# A helical minibinder against a Lactobacillales NUDIX hydrolase

The starting design is a three-helix binder of 73 residues, modelled against a NUDIX hydrolase from Lactobacillales.

Target sequence: MKEMNHFGVYGVCVREGRILCIRKTRGPYRGRFDLPGGTPEEGESLVETLRREMLEETGFQVSAIHQNTIRDVFVTIPEIARVHHEFVLFTIDIEEKNAQTVEDFVTSKEKNDSKGIVWVPLEEVSVENASPLVIEAARPTQAFEAKHYEQWVMYDEDFMN

Starting binder: MIENPIKVIKALLIVVRDELDNEDGDYTEEEYEFFKKQRRKLIKLLKKAEKGEPDDEEIEEVAEDLVNFLFRN

Modelled complex:
């Protein structure tokens, strides 16, 4: 099984018990809530990456950065790879240009897919609906060892049968 | 050395199929071509592996390219 590495920088914004997420429509966390963020481009600082990814994925500008934590997880994609995901979580505030209101979490997938952002209640975050990044951000632990997500399936059932 | 190359190739084909069928992903034409290229490679690799001649190096290369692409995008 292939061993791989991935590094990224992500924003954590919590308001009234809800964490700012994006709904993944592509990639390994497709169909799940994920944190806005991504990998630094060549020449970018971590903060520059954070601001660029936040604007691109949410349309929000970062108004304050309070603190950061560095975490890592192992995500095993059965038969394909084990990915060591190292990431920086920045605790942030955002500016809501154009006076857009944060709506309650809606369960209709069609309604949310067109917007790309979702405010998810912290108590509703689970391995079924969220990426490892959202789980690590929503449920901070004092354990220092990286968590292992041993059976992360990013594909449907075998179509070759 | 890959322990079960046919199983790995089939898993990779499922991933590629699911992404090619993903209308919500808003992939560009270039991104669709990337997936189609991987599919073509995997089909050839599957035929070789079924003949008992798996190319483990190329299988691992496709896996790496696909996973890196998915995590970056």
């Amino acid at each position: 099984m292939k061993e791989m590495n991935h590094f990224g920088v992500y924003g954590v914004c919590v308001r009234e018990g809800r964490i700012l997420c994006i709904r993944k429509t592509r990639g390994p966390y497709r169909g799940r809530f994920d944190l806005p963020g991504g990998t630094p481009e060549e020449g970018e600082s971590l903060v520059e990456t954070l601001r660029r990814e936040m604007l691109e994925e949410t349309g929000f500008q970062v108004s304050a950065i309070h603190q950061n934590t560095i975490r890592d997880v192992f995500v095993t994609i059965p038969e394909i790879a084990r990915v060591h995901h190292e990431f920086v979580l920045f605790t942030i505030d955002i500016e809501e240009k154009n006076a857009q209101t944060v709506e309650d979490f809606v369960t209709s997938k069609e309604k949310n897919d067109s917007k790309g952002i979702v405010w998810v209640p912290l108590e509703e975050v689970s391995v079924e609906n969220a990426s490892p990044l959202v789980i690590e951000a929503a449920r901070p632990t004092q354990a220092f060892e990286a968590k292992h997500y041993e059976q992360w399936v990013m594909y449907d059932e075998d179509f070759m049968n | 050395m890959i322990e079960n190359p046919i199983k790995v190739i089939k898993a990779l084909l499922i991933v590629v199929r699911d992404e090619l069928d993903n209308e919500d992903g808003d992939y560009t034409e270039e991104e669709y071509e990337f997936f189609k290229k991987q599919r073509r490679k995997l089909i050839k690799l599957l035929k070789k592996a079924e003949k008992g001649e798996p190319d483990d190096e190329e299988i691992e290369e496709v896996a790496e390219d696909l996973v890196n692409f998915l995590f970056r995008n």

Binder helix 1 runs from the target's E79 and I80 across M154, Y155 and F159. The loop after it follows the target's T25 and R26, with acidic binder residues meeting R26 and R30. Helix 3 lies over the target's K2, M4, H6 and V83. All structures and outcomes here reflect a model's prediction of the interface, not laboratory measurement.

Mutations are always in the binder, and each candidate is made from, and compared with, the best design so far.

## Helix 1 and the neighbors of R26

The first candidate combines I14V and R17F in helix 1, where I14 rests against the target's Y155 and F159, and R17 against F159. With these mutations, predicted affinity stays about where it was, and the starting design is kept. V14 reaches only F159, while F17 finds no stable partner, so the lost contacts seem dispensable.

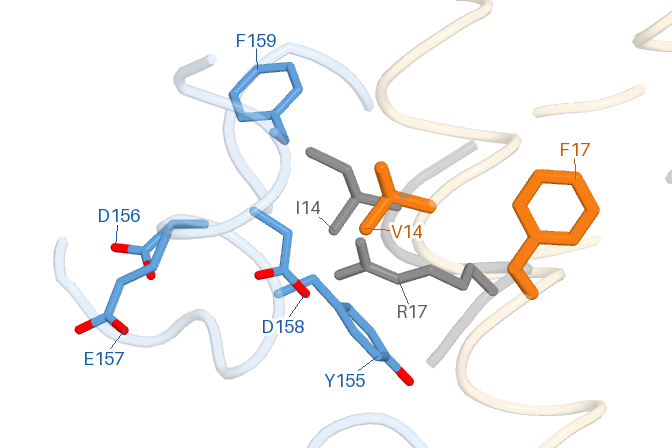
I14V and R17F near the target's Y155 and F159, with old side chains in gray, new ones in orange and target residues in blue. Throughout, dashed lines are the polar contacts of just the one model drawn; a bond that most other predictions lack is treated as absent in the text.

Next come N22D and Y27F in the loop. N22 hydrogen-bonds to the target's T25 backbone and leans on R30, while Y27 lies against R26. The pair appears to impair predicted binding. F27 still meets R26, but D22 only grazes its partners, and backbone bonds from binder D24 and G25 disappear. Aspartate lacks asparagine's donor group, which may loosen the loop.

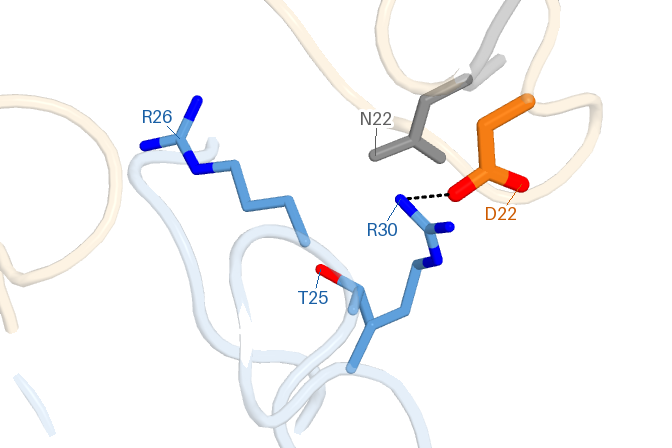
N22D beside the target's T25, R26 and R30.

V15R and Y27R put arginines where valine touches the target's M154 and Y155 and tyrosine touches R26. The direction for predicted binding is downward. R15 keeps only Y155, and R27 sits close to the target's R26 and R30, where repulsion is a plausible cost. Binder E19 also loses its salt bridge to R30.

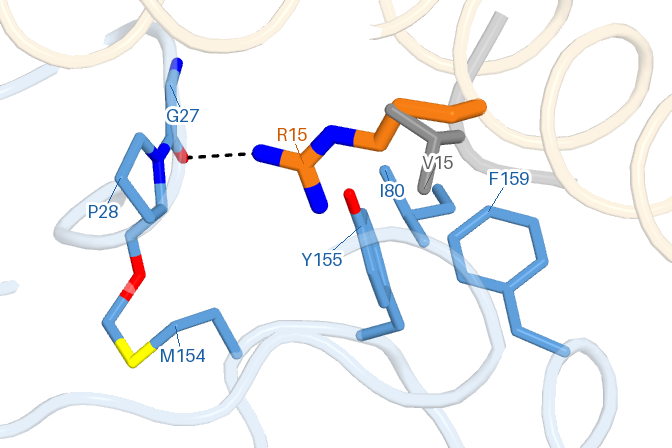
V15R among the target's P28, M154, Y155 and F159.

K10Q alters a helix 1 lysine that just brushes the target's M160, and E31L replaces helix 2's salt-bridge partner for R26. In their presence, modelled binding appears essentially unaffected, and neither is kept. Q10 has no lasting contact and L31 scarcely reaches R26, suggesting that this salt bridge is not essential.

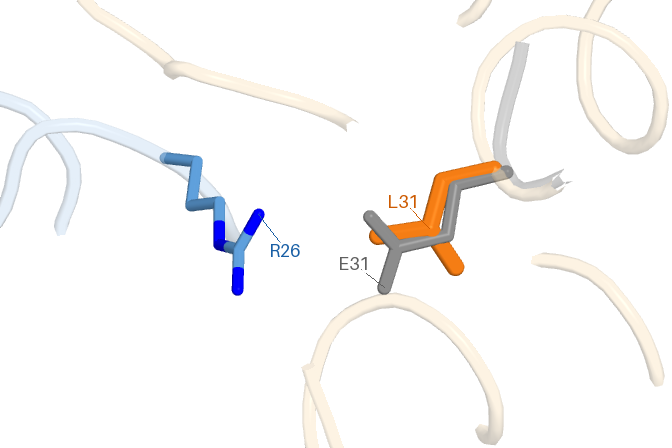
E31L next to the target's R26.

## Helix 3 and the loop

V67F and F71I both fall in helix 3. V67 touches the target's M4, and F71 nestles among H6, P28, Y29 and V83. With this pair, predicted affinity falls sharply. F67 reaches further, adding I77, I80, A81 and M154, while I71 gives up P28 and Y29. Crowding at 67 or losing the ring at 71 could be responsible; a wider reach evidently guarantees nothing.

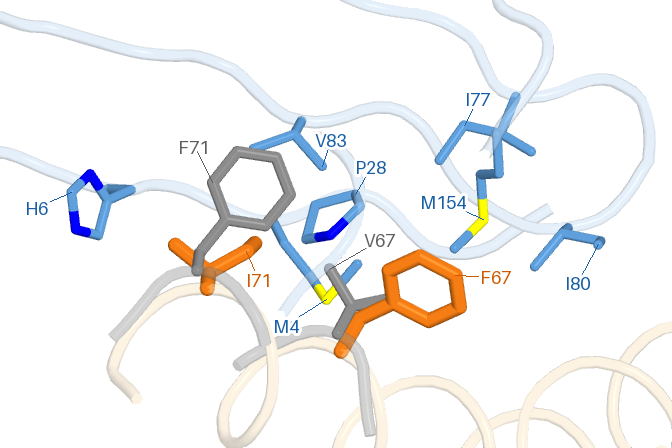
V67F and F71I against the target's M4, H6, P28, I80 and V83.

Y27N replaces the ring beside the target's R26, and E64M replaces a glutamate that lies against K2 and M4 and pairs with K2's charge. Together they appear to weaken binding in the model. N27 hydrogen-bonds to R26, but M64 keeps only M4, and binder D24 and G25 lose their backbone bonds. The new bond probably cannot offset those losses.

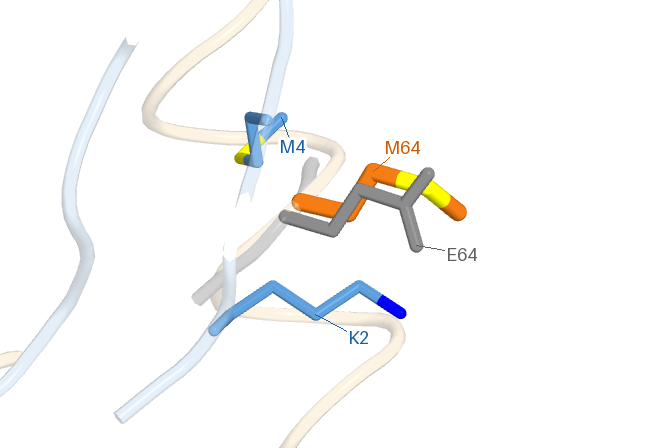
E64M beside the target's K2 and M4.

N22Y and L70Y bring tyrosines to the asparagine bonded to the target's T25 and to the leucine lying on G27 and M154. Predicted binding heads steeply downward. Y22 touches T25 and R30 without the hydrogen bond, Y70 adds P28, and binder D18 loses its backbone bond to R30. The rings may be too bulky for a close fit against this target loop.

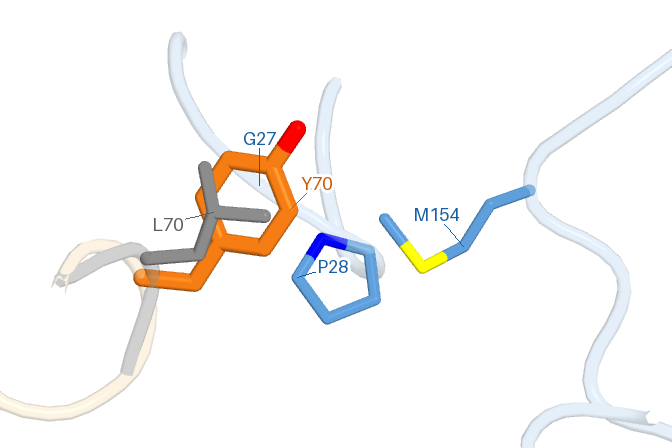
L70Y near the target's G27, P28 and M154.

N22T and Y27Q put other polar side chains at the loop positions facing the target's T25, R30 and R26. In their presence, predicted binding is diminished. Q27 stays against R26, but T22 hardly engages, and the backbone bonds of binder residues 24 to 26 go. Binder E19 gains a salt bridge to R26, which apparently cannot replace the loop's backbone pairing.

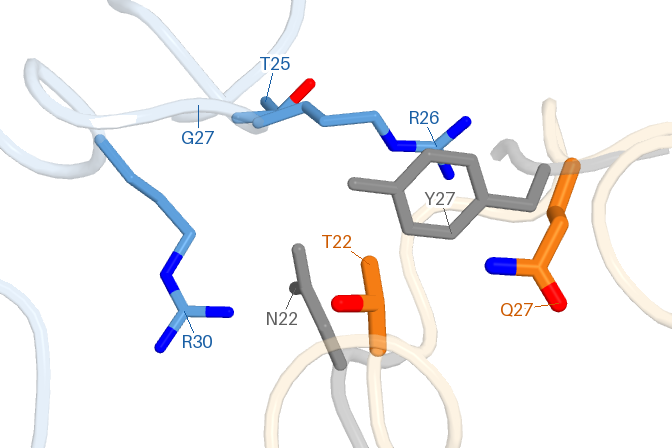
N22T and Y27Q along the target's T25, R26 and R30.

R17S shortens the side chain touching the target's F159, while L70Q makes the contact with G27 and M154 polar. With these mutations, computed affinity falls. S17 has no regular partner, and Q70 retains leucine's neighbors and adds P28. Since losing R17's contact was tolerated earlier, suspicion rests on an amide in nonpolar surroundings, though serine could also weaken helix 1.

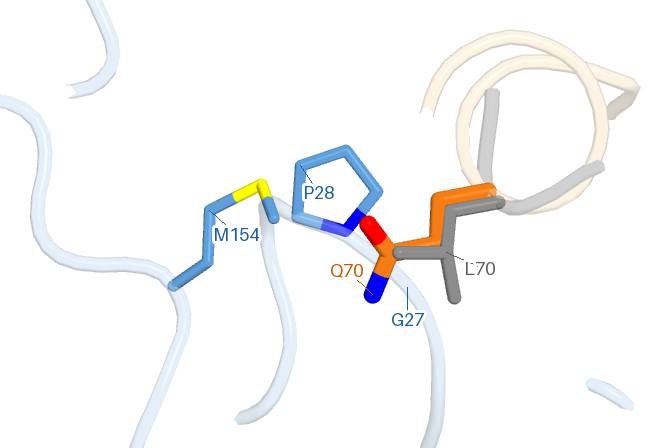
L70Q near the target's G27, P28 and M154.

## Across the three helices

I14P changes the residue against the target's Y155 and F159, and comes with N22D at the hydrogen bond to T25. The combination appears to impair predicted binding severely. The model cannot place the binder reliably, so there are no contacts to interpret. Proline probably disrupts helix 1, on top of any cost from D22.

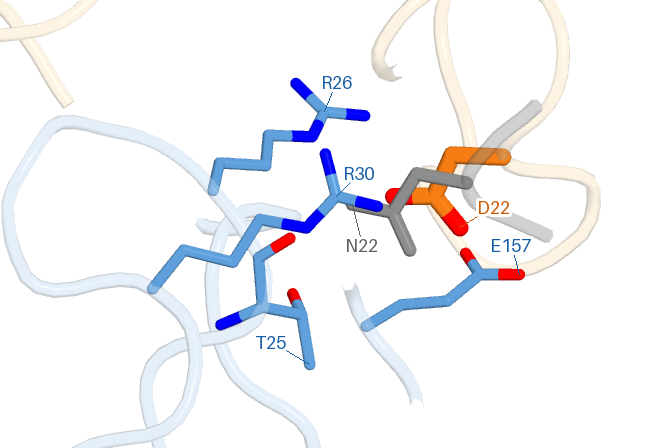
N22D with the target's T25, R26, R30 and E157.

E31R reverses the charge paired with the target's R26, and V67I slightly enlarges the residue on M4. The predicted direction is strongly downward. R31 now sits against the like-charged R26, binder D24 and G25 lose backbone bonds, and I67 adds I80. Leucine was tolerated at 31, so repulsion is a likelier explanation than the missing salt bridge, although I67 may contribute.

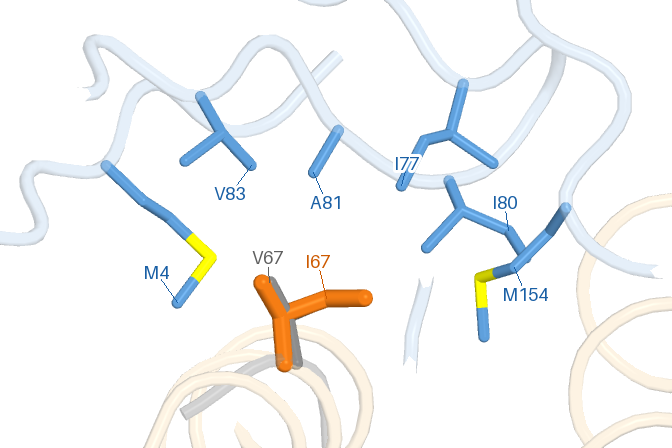
V67I among the target's M4, I77, I80 and V83.

K10V replaces the lysine at the fringe of the target's M160, and E64W the glutamate paired with K2. In their presence, modelled binding is greatly diminished. V10 makes no consistent contact, while W64 covers K2 and M4 without a salt bridge. As glutamine was tolerated at 10, the bulky, uncharged tryptophan is the likelier cause, though valine also suits helices poorly.

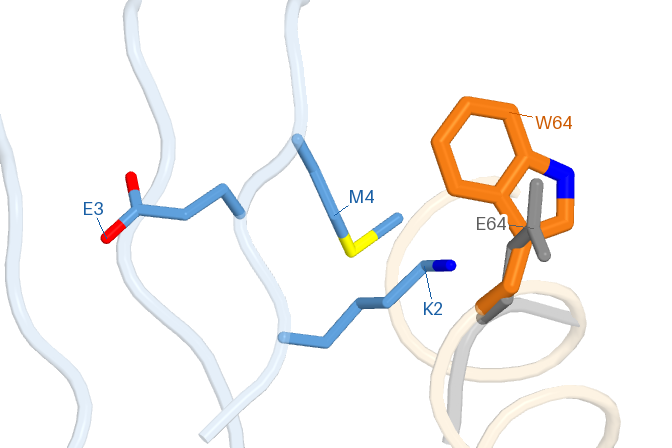
E64W beside the target's K2, E3 and M4.

## The C-terminus, the loop and helix 1

D24E and N73Q each add one methylene. D24 touches the target's T25, bonds to it through the backbone and sits near the like-charged D113; the terminal N73 only skims K24 and R26. With this pair, predicted affinity rises, and it becomes the best design so far.

Q73 makes a backbone hydrogen bond with K24, hydrogen-bonds to R26 and lies along R26 and G27. E24 still touches T25, losing the backbone bond but also the close approach to D113. Better terminal anchoring, reduced repulsion or both could explain the gain.

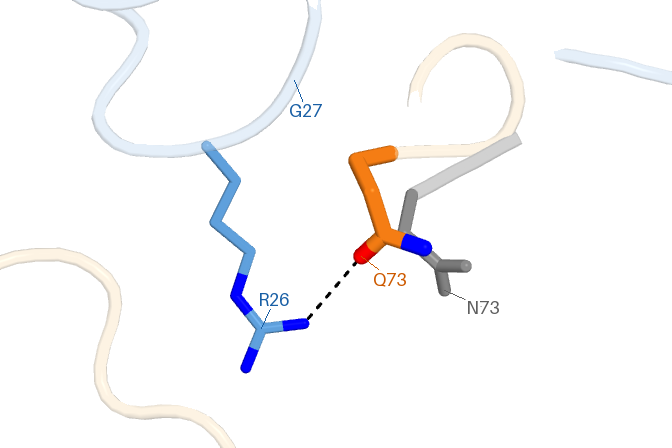
N73Q beside the target's R26 and G27.

On that new background, A11R enlarges the alanine against the target's E79 and I80, and E19F removes the acid paired with R30. They appear to impair predicted binding. R11 bonds to the P78 backbone and N161 and forms a salt bridge with E157, while F19 turns to Y155. These gains may not repay the lost pairing with R30 or the fitting of a long side chain at 11.

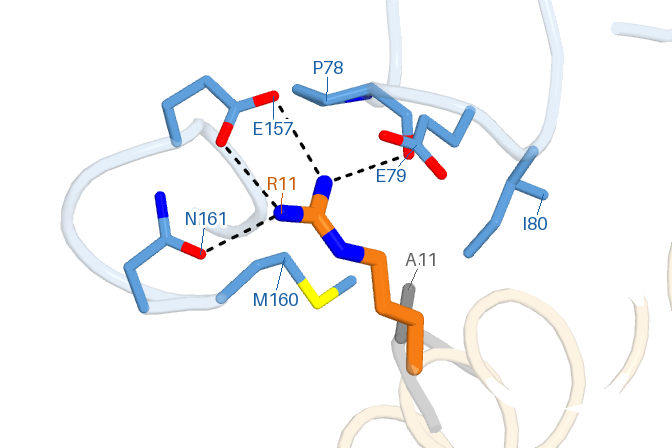
A11R among the target's P78, I80, E157 and N161.

E64R and Q73K put positive charges at the glutamate paired with the target's K2 and the glutamine holding K24, R26 and G27. Predicted binding moves sharply downward. R64 faces K2's like charge, and K73 leaves its site for salt bridges with E53 and E56, close to the positive R52. Repulsion and the lost terminal anchor probably outweigh the new pairings.

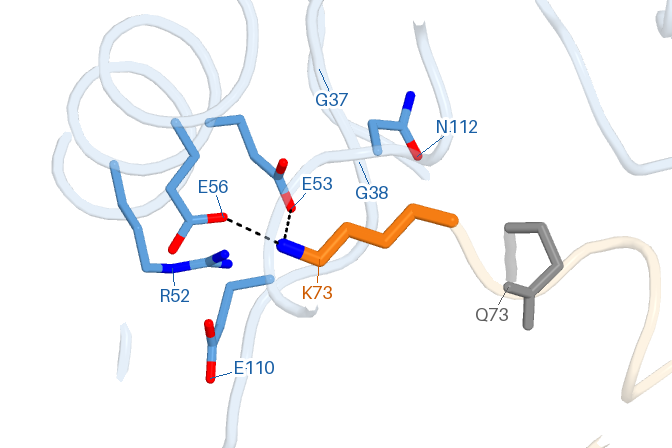
Q73K near the target's R52, E53 and E56.

A11H again replaces the alanine by the target's E79 and I80, while D26K changes an aspartate that has a backbone bond to R26 and, in this background, a salt bridge to K115. In their presence, computed binding appears diminished. H11 trades E79 for F159, and K26 keeps only the backbone bond. Either extra bulk at 11 or positive charge in this basic neighborhood could account for it.

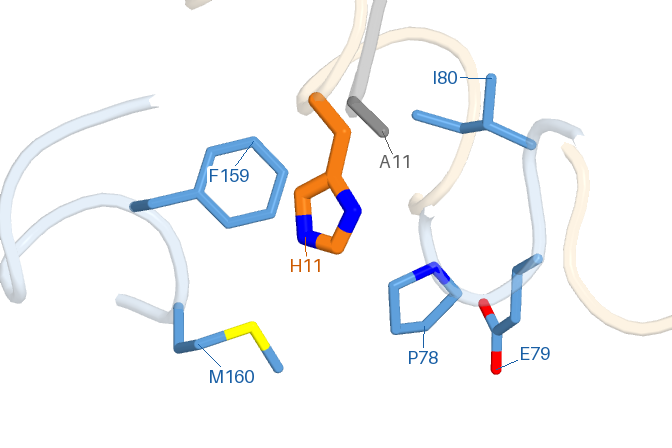
A11H near the target's E79, I80 and F159.

V8M and L12M sit a turn apart in helix 1, where V8 hardly reaches the target's E79 and L12 touches I80. With the two methionines, predicted affinity rises, giving a new best design so far. Both contact I80, and their long, flexible side chains plausibly cover it more fully. The added contact comes from M8, but neither mutation is tested alone.

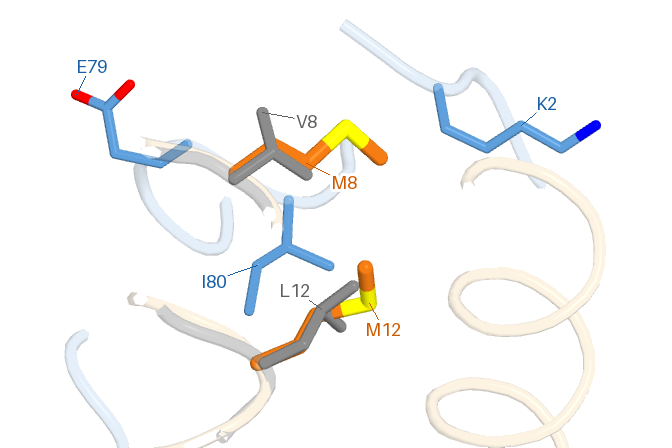
V8M and L12M around the target's E79 and I80.

## The loop glycine and the periphery

With the methionines carried forward, M1S changes an N-terminal residue that has no lasting target contact, and G25A adds a methyl where the binder's backbone bonds to the target's R26. The pair appears to have no real effect on predicted binding and is not kept. S1 stays uninvolved, and A25 only grazes T25, R26 and N112. The loop's other contacts may suffice.

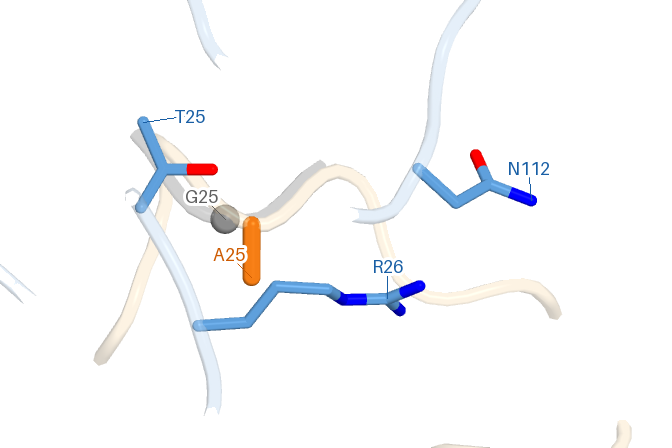
G25A near the target's T25, R26 and N112.

G25A, at that same bond to R26, is then paired with F35L, at a helix 2 position with no steady partner on the target. Predicted binding shows no clear direction, and the best design so far stands. Here A25 keeps the backbone bond and L35 remains unengaged, while binder V15 and L70 lose touch with M154. Position 25 seems able to accommodate a methyl group.

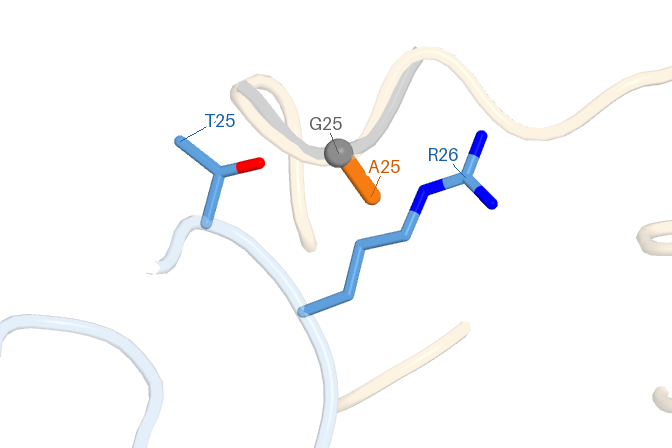
G25A beside the target's T25 and R26.

## The complete interface

The best design overall carries V8M, L12M, D24E and N73Q. It is predicted to bind better than the start, with a confidently modelled interface.

Final binder: MIENPIKMIKAMLIVVRDELDNEEGDYTEEEYEFFKKQRRKLIKLLKKAEKGEPDDEEIEEVAEDLVNFLFRQ

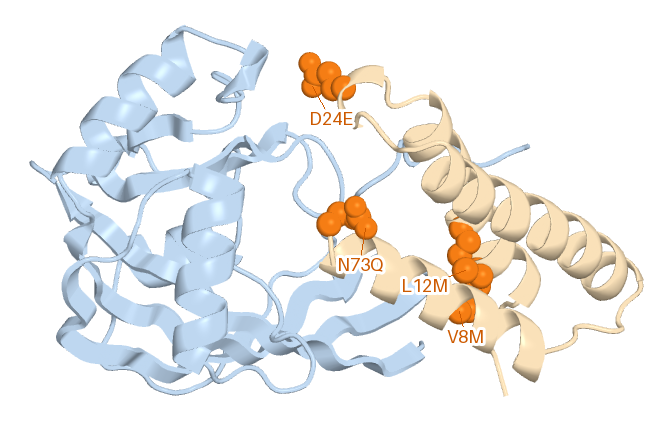
The whole final complex, with the target in pale blue, the binder in pale orange and side chains that differ from the start as orange spheres.

## What this target wants

Because mutations come in pairs, preferences at single positions are inferences. Around the target's I80, the predictions favor flexible hydrophobic side chains at binder positions 8 and 12, with a small alanine at 11. Modest nonpolar residues at 14 and 15 suit the M154, Y155 and F159 patch.

Along the target's K24 to R30 stretch, they favor hydrogen bonding and an acidic or neutral surface: N22 for the T25 backbone, E19 for R30, E24 against T25, Y27 against R26 and Q73 reaching K24 and R26. On helix 3, they favor E64 opposite the target's K2, a compact V67 on M4, L70 on G27 and M154, and an aromatic F71 among H6, P28 and V83. Binder positions 1, 10, 17, 25, 31 and 35 each tolerate at least one substitution.

The predictions argue against positive charge facing the target's K2, R26 or R30, proline within helix 1, replacing N22, and large rings at 64, 67 or 70. Extra contacts are a poor trade when they come at the expense of shape and charge complementarity.